A nanobody against a mycobacterial TPM domain

The target is a TPM domain-containing protein from Mycobacterium, and the sequence used here may be just one domain of it. The site is a largely hydrophobic stretch of beta strand with helices and loops around it.

Target sequence: MLSPDERREVERALAALRDGRGIRLWVVYVKDFGGLKPFRWAEDTMRANGFGETDAILAVATEDRTFSFRVPGAAINGTGIDVETIRRDGIGPAVARREWPRAAIAAARGLNMTPG

Starting nanobody: QVQLQESGGGLVQAGGSLRLSCTYSGQRSNSNIMGWFRQAPGKERETVATINIRSGSTQYADAVKGRFTISRDNAKDTVYLEMNSLKPEDTAVYYCASEIGLTTGPSLWNWGQGTQVTVSS

Here is the predicted structure of the unmutated complex.
């Protein structure tokens, strides 16, 4: 799935996000969402794992090339970050091309942007 | 998602033994990792033991090493936790868990409903 170097690059981006904005981004890869809509799967998973107001998830179904990117409003309130832009311009293209580490990095770096 | 059913909890005297069982069914994730966790009142849920159900490789929390054994029976789709030399501080709700997918950070889990273990002095 991810090489050791790719995993380290993703982990660095996740750590930078936590340090910069206090957001824990959980990245998970599954084969498929078991017949659930991506949104439903992600919400069920967040609830089952006790996600708080600063916990976000990127769930990727690698066989279907679909994803759900869920970011609590409280985590980005007042930042100017546009989650739909991150999904459309970063995550979606990477998932469509099966570039799994790039999808995670796009999510993490998108949330860690400093509007200029 | 996988369905998990724990059994085998109960009341036992300090120094006693219990065996917990977890049967699993339904669609499993890509991960082969299953485990037992526990949560005492007012405390956070903590890992007790994990097992890779394909390789048989195990890991244990320090507090239970030498006293607890995690094992599997793949023919029965079951994971066990053999608990010996039980202490009052082992009192908790014990949860079976199955790892969800492959993660790049901390693990996410599917959880069973839990089984109570109470160790009296």

All the structures and binding outcomes here are computational estimates, and none has been measured.

The starting nanobody works mainly through CDR3. Its I100 rests on target V28 and W41, T103 on V28, P106 on W26, and L108 on W26, N49 and F51. Hydrogen bonds join the backbones of binder L102 and target Y29, the backbone of binder W109 to target N49, and framework W111 to the backbone of target A48. Each design makes one substitution in the running best, initially this nanobody, and is compared with it.

The first design, T103Y, puts a large aromatic in place of the CDR3 threonine that touches target V28. Predicted affinity is about the same, so the threonine stays. The tyrosine reaches target L2, R7, V10 and Y29 and hydrogen-bonds to the backbone of R7, while its main chain pairs with target V27. These added contacts bring no clear net benefit.

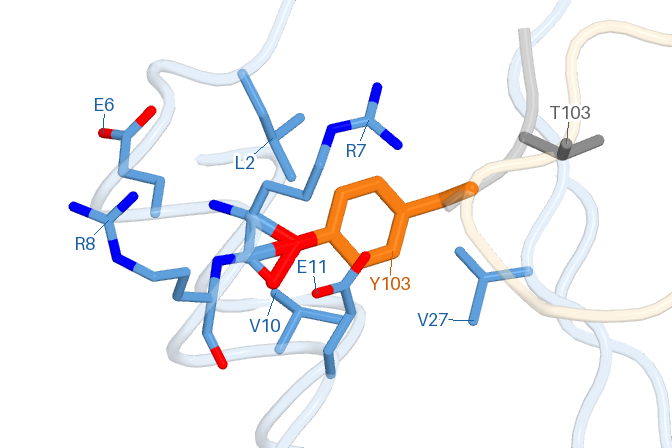
T103Y near target L2, R7, V10 and V27, with the old side chain gray, the new one orange and target residues blue. In every panel, a dashed line is a polar contact in that particular model; only those that persist from model to model count as bonds in the text.

L108N places an amide where the CDR3 leucine lies against target W26, N49 and F51. Predicted binding is weaker, and the substitution is dropped. The complex cannot be modelled reliably, so there are no new contacts to read, but a polar group is probably a poor partner for those aromatic rings.

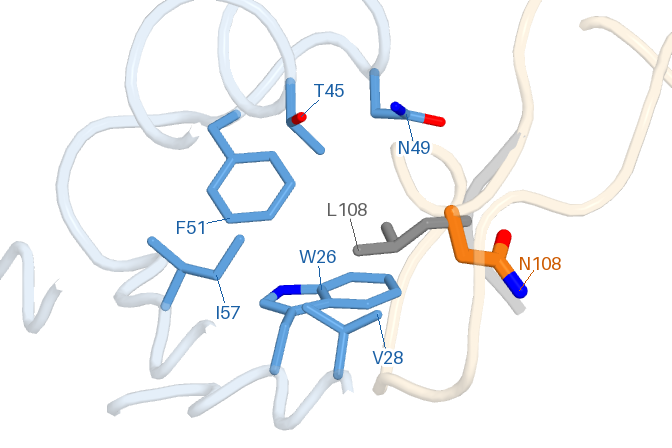
L108N laid onto the earlier design's pose, with target W26, V28, T45, N49, F51 and I57.

L108R exchanges the same leucine, beside target W26 and F51, for a long, positively charged side chain. The result is a predicted loss. No dependable binding geometry emerges, though the cost of burying a charge against a hydrophobic patch would be a reasonable explanation.

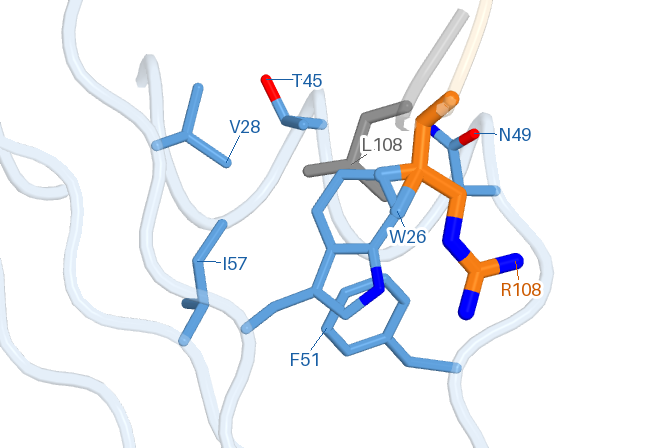
L108R with target W26, N49, F51 and their neighbors.

T103V swaps the hydroxyl of the threonine on target V28 for a methyl group, preserving the branched shape. Predicted affinity rises, and this becomes the running best. The valine sits against target V27 and Y29, its backbone hydrogen-bonds to target R7, and binder T104 now meets target E11. A compact, wholly nonpolar side chain seems to suit this part of the strand.

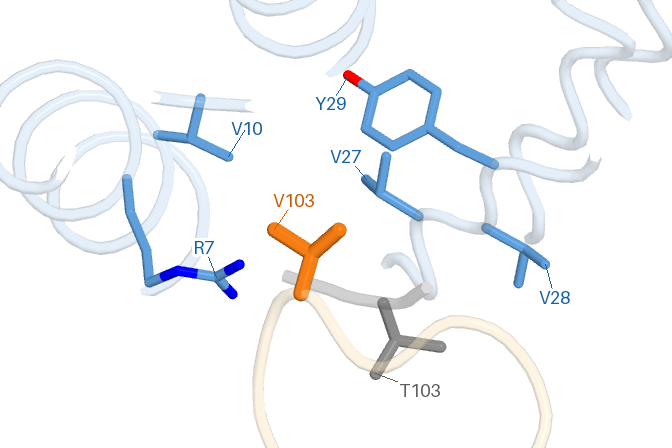
T103V among target R7, V10, V27, V28 and Y29.

T104G removes the next CDR3 side chain, which leans on E11 and L14 in a target helix. This is predicted to be damaging, and T104 is retained. Glycine only grazes target R7, E11 and L14, and new contacts elsewhere, including a hydrogen bond from binder Q27 to target D32, do not compensate. Lost packing against the helix is the likely cause.

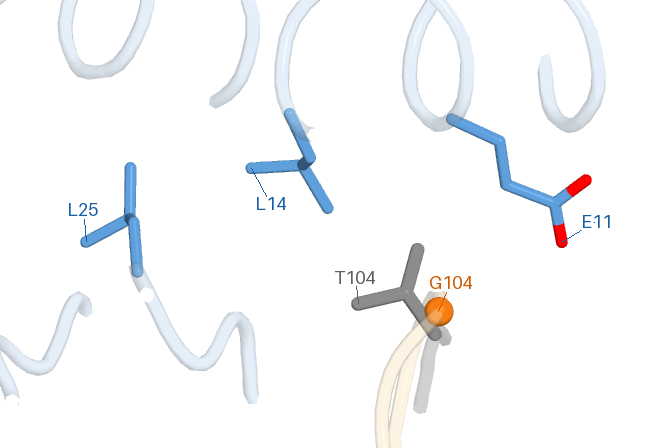
T104G beside target E11, L14 and L25.

In CDR1, Q27N shortens a glutamine that only brushes target D32. Predicted affinity hardly moves, leaving the running best as it is. The asparagine lies against D32 and hydrogen-bonds to both its side chain and its backbone. Polar contacts on a loop like this may do little more than replace bonds to water.

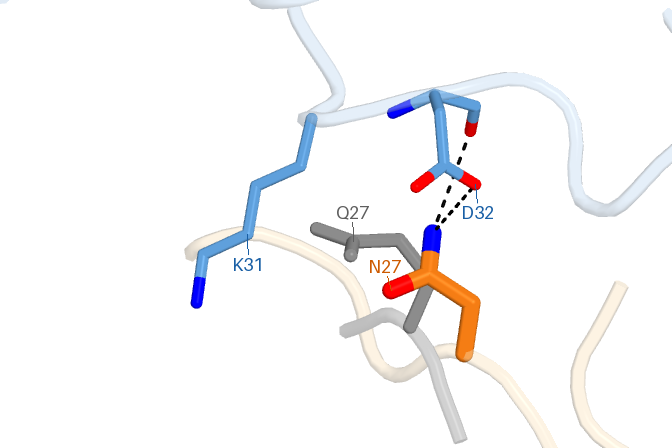
Q27N next to target K31 and D32.

L102F enlarges a CDR3 leucine that, in the running best, makes only glancing contact with target R7. Predicted affinity falls. The ring does find target W26, V27, V28 and I57, but binder W111 loses its hydrogen bond to the backbone of target A48. Making room for the ring may shift the nanobody enough to disturb another part of the interface.

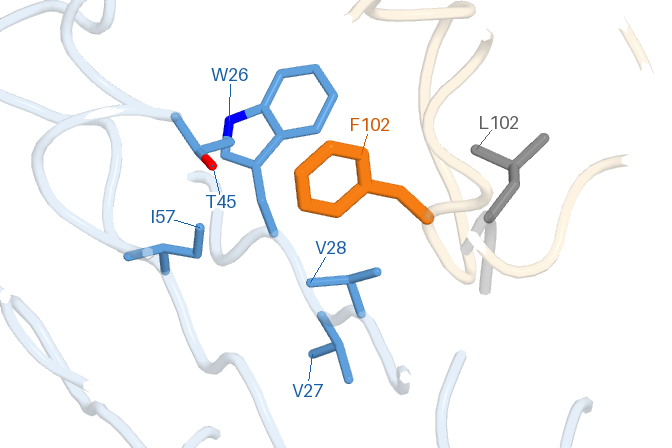
L102F with target W26, V27, V28, T45 and I57.

L108F offers an aromatic ring to target W26, N49 and F51 in place of the leucine that touches them. The predicted loss is large. The nanobody's placement becomes uncertain, so I can only infer that hydrophobic character is insufficient here and that a broad, rigid ring does not fit.

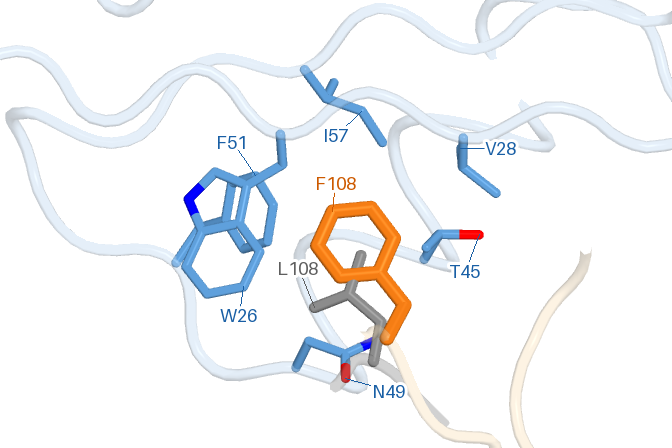
L108F shown with target W26, T45, N49 and F51.

V103L lengthens the valine that contacts target V27 and Y29 and bonds through its backbone to R7. Predicted binding is weaker, so valine stays. Leucine keeps those interactions, reaches target L2 and V10, and pairs its backbone with V27, so the contacts do not explain the loss. Taken with the tyrosine, it suggests that extra bulk at binder position 103 carries a cost that offsets the extra packing.

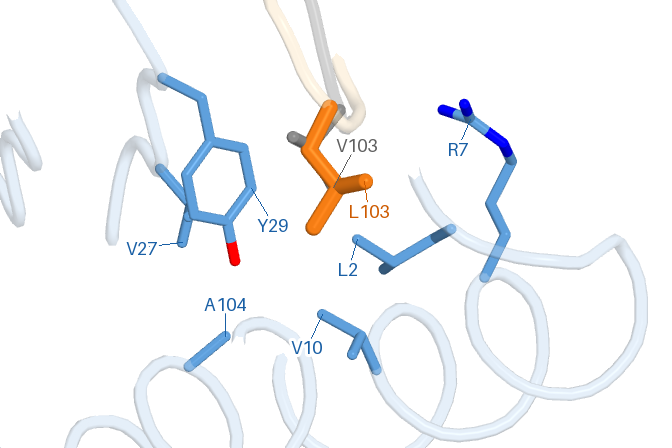
V103L among target L2, R7, V10, V27 and Y29.

L108S substitutes a small polar residue for the leucine on target W26, N49 and F51. Predicted affinity is far lower. There is no trustworthy model of this complex, but serine would presumably leave the aromatic patch uncovered.

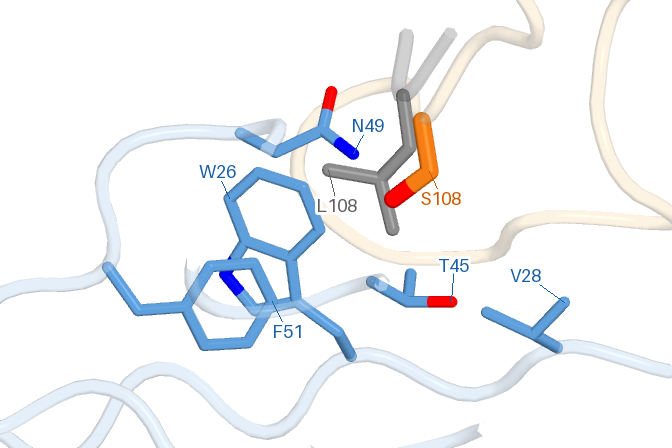
L108S with target W26, V28, T45, N49 and F51.

L108I keeps the size and nonpolar character of that leucine against target W26, N49 and F51, moving only the branch point. It is predicted to be damaging, and leucine remains. Isoleucine touches the same target residues, so the difference probably lies in the finer fit. Across the substitutions at this position, the patch appears to select for shape as well as hydrophobicity.

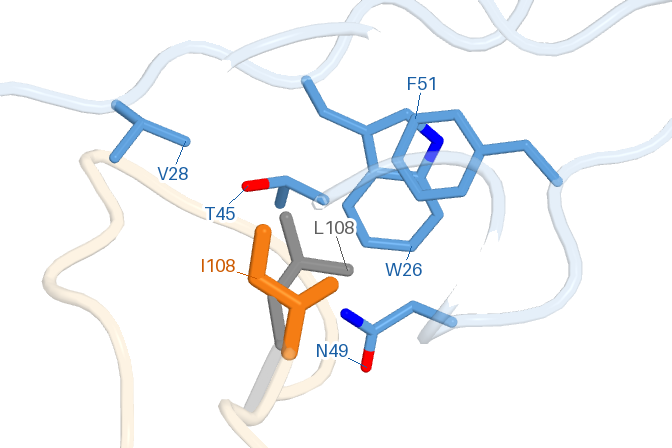
L108I beside target W26, N49 and F51.

Back in CDR1, N30Y replaces an asparagine that scarcely reaches target M1 and Y29. This gives a predicted gain and joins T103V in the running best. The tyrosine lies across target M1, Y29, V30 and K31 and hydrogen-bonds to target T62, while binder I100 picks up contact with target W41. The ring probably fills space that asparagine cannot, with a polar partner available at its tip.

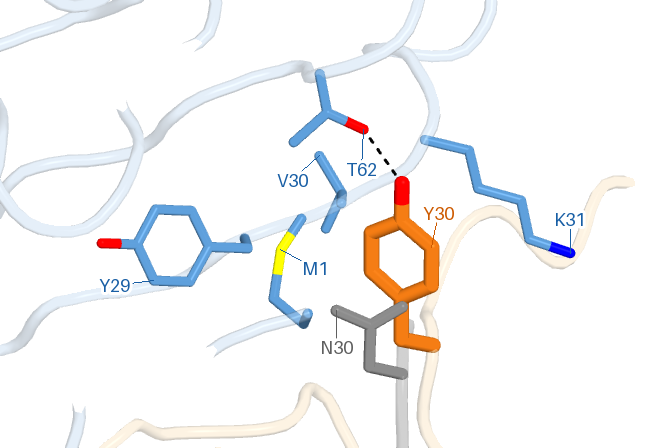
N30Y among target M1, Y29, V30, K31 and T62.

T104V turns the threonine resting on target E11 into its nonpolar counterpart. The substitution is predicted to be tolerated, with no clear gain, and is not carried forward. Valine contacts target V10, E11 and L14 and pairs its backbone with V27, while binder L102 trades target W26 and V28 for M1 and Y29. The changes may cancel. Given the glycine result, a small branched side chain seems to matter more here than the hydroxyl.

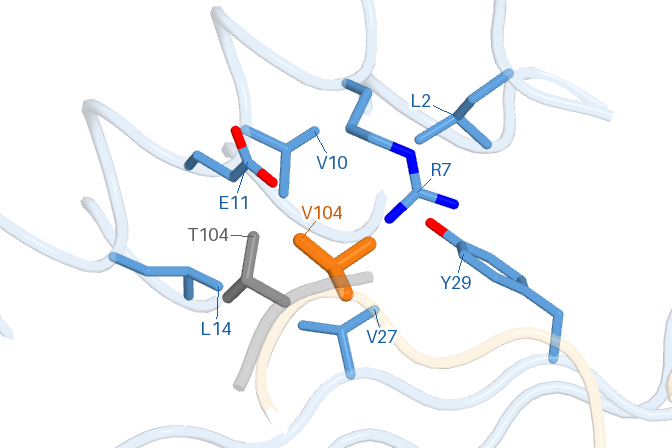
T104V with target V10, E11, L14, V27 and Y29.

R28S shortens a CDR1 arginine that forms a salt bridge with target D32 and a main-chain hydrogen bond with target K31. Predicted binding is essentially unchanged, and arginine is kept. Serine preserves the main-chain bond, still touches D32 and hydrogen-bonds to it, which suggests that the charge is dispensable.

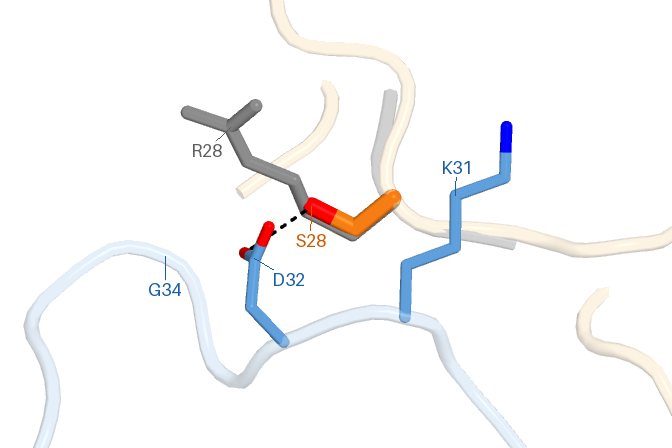
R28S near target K31, D32 and G34.

W109S removes the indole from a CDR3 tryptophan whose backbone hydrogen-bonds to target N49. Predicted affinity falls sharply, so the tryptophan stays. Serine makes the same bond, and the target contacts offer no explanation. The indole may instead brace CDR3 against the body of the nanobody, holding neighboring L108 in position.

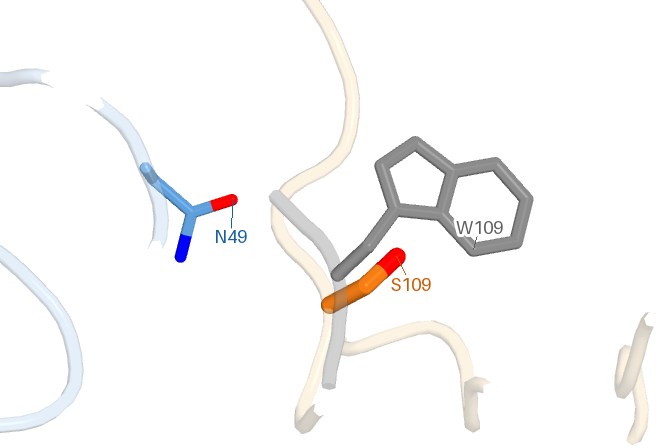
W109S beside target N49.

G101R adds a long, charged side chain to a CDR3 glycine that skims target V27, V28 and Y29. There is no appreciable change in predicted affinity, and the running best keeps its glycine. Arginine makes only marginal contact with target V28 and Y29, so it probably points away from the interface.

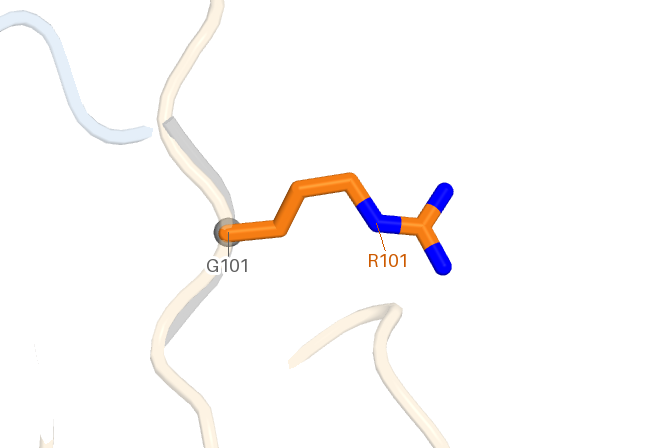
G101R, with no target residue close enough to be drawn.

P106G exchanges the rigid CDR3 proline lying on target W26 for the most flexible residue. Predicted binding is stronger, and the substitution is kept. Glycine has no persistent contact with the target, and binder L102 and V103 lose their contacts with target V28 and V10, respectively. The contacts therefore do not account for the gain; perhaps glycine relieves strain in the bound loop.

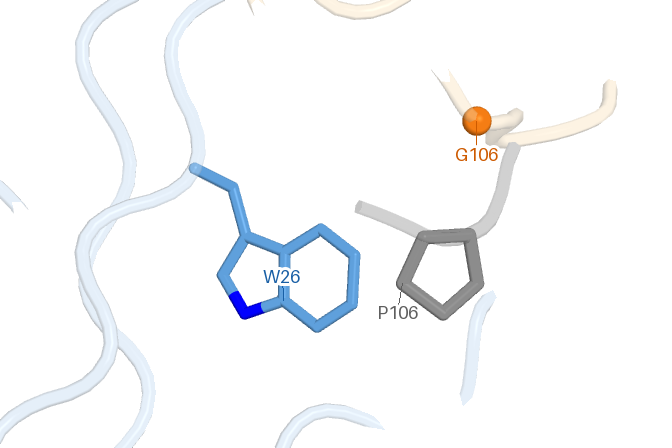
P106G next to target W26.

The best design overall combines N30Y, T103V and P106G, and its predicted affinity is far higher than that of the starting nanobody.

Final sequence: QVQLQESGGGLVQAGGSLRLSCTYSGQRSYSNIMGWFRQAPGKERETVATINIRSGSTQYADAVKGRFTISRDNAKDTVYLEMNSLKPEDTAVYYCASEIGLVTGGSLWNWGQGTQVTVSS

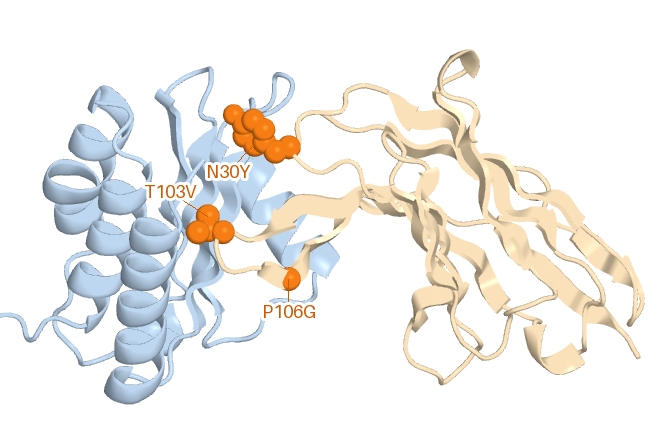
The whole final complex, with the target pale blue, the binder pale orange and the side chains that differ from the start as orange spheres.

In this confidently modelled interface, CDR3 covers the target strand from W26 to Y29 and the helices beside it. Binder I100 sits on target V28 and W41, L102 on W26, V103 on V27 and Y29, and L108 on W26, N49 and F51. Hydrogen bonds involving backbone tie binder V103 to target R7 and V27, W109 to N49, W111 to A48, R28 to K31, and Q1 to G34.

On the binder, the predictions favor leucine at 108, a compact nonpolar valine at 103, a small branched residue at 104, and a tyrosine at 30 that can both pack and hydrogen-bond. They also favor tryptophan at 109 and glycine at 106, possibly for their effects on the loop itself, while positions 27, 28 and 101 are indifferent to the substitutions tried. They argue against polar, charged, aromatic or differently branched residues at 108, phenylalanine at 102, extra bulk at 103, and cutting back the side chains at 104 or 109. On this surface, predicted affinity appears to depend more on how well a side chain fits than on how many residues it touches.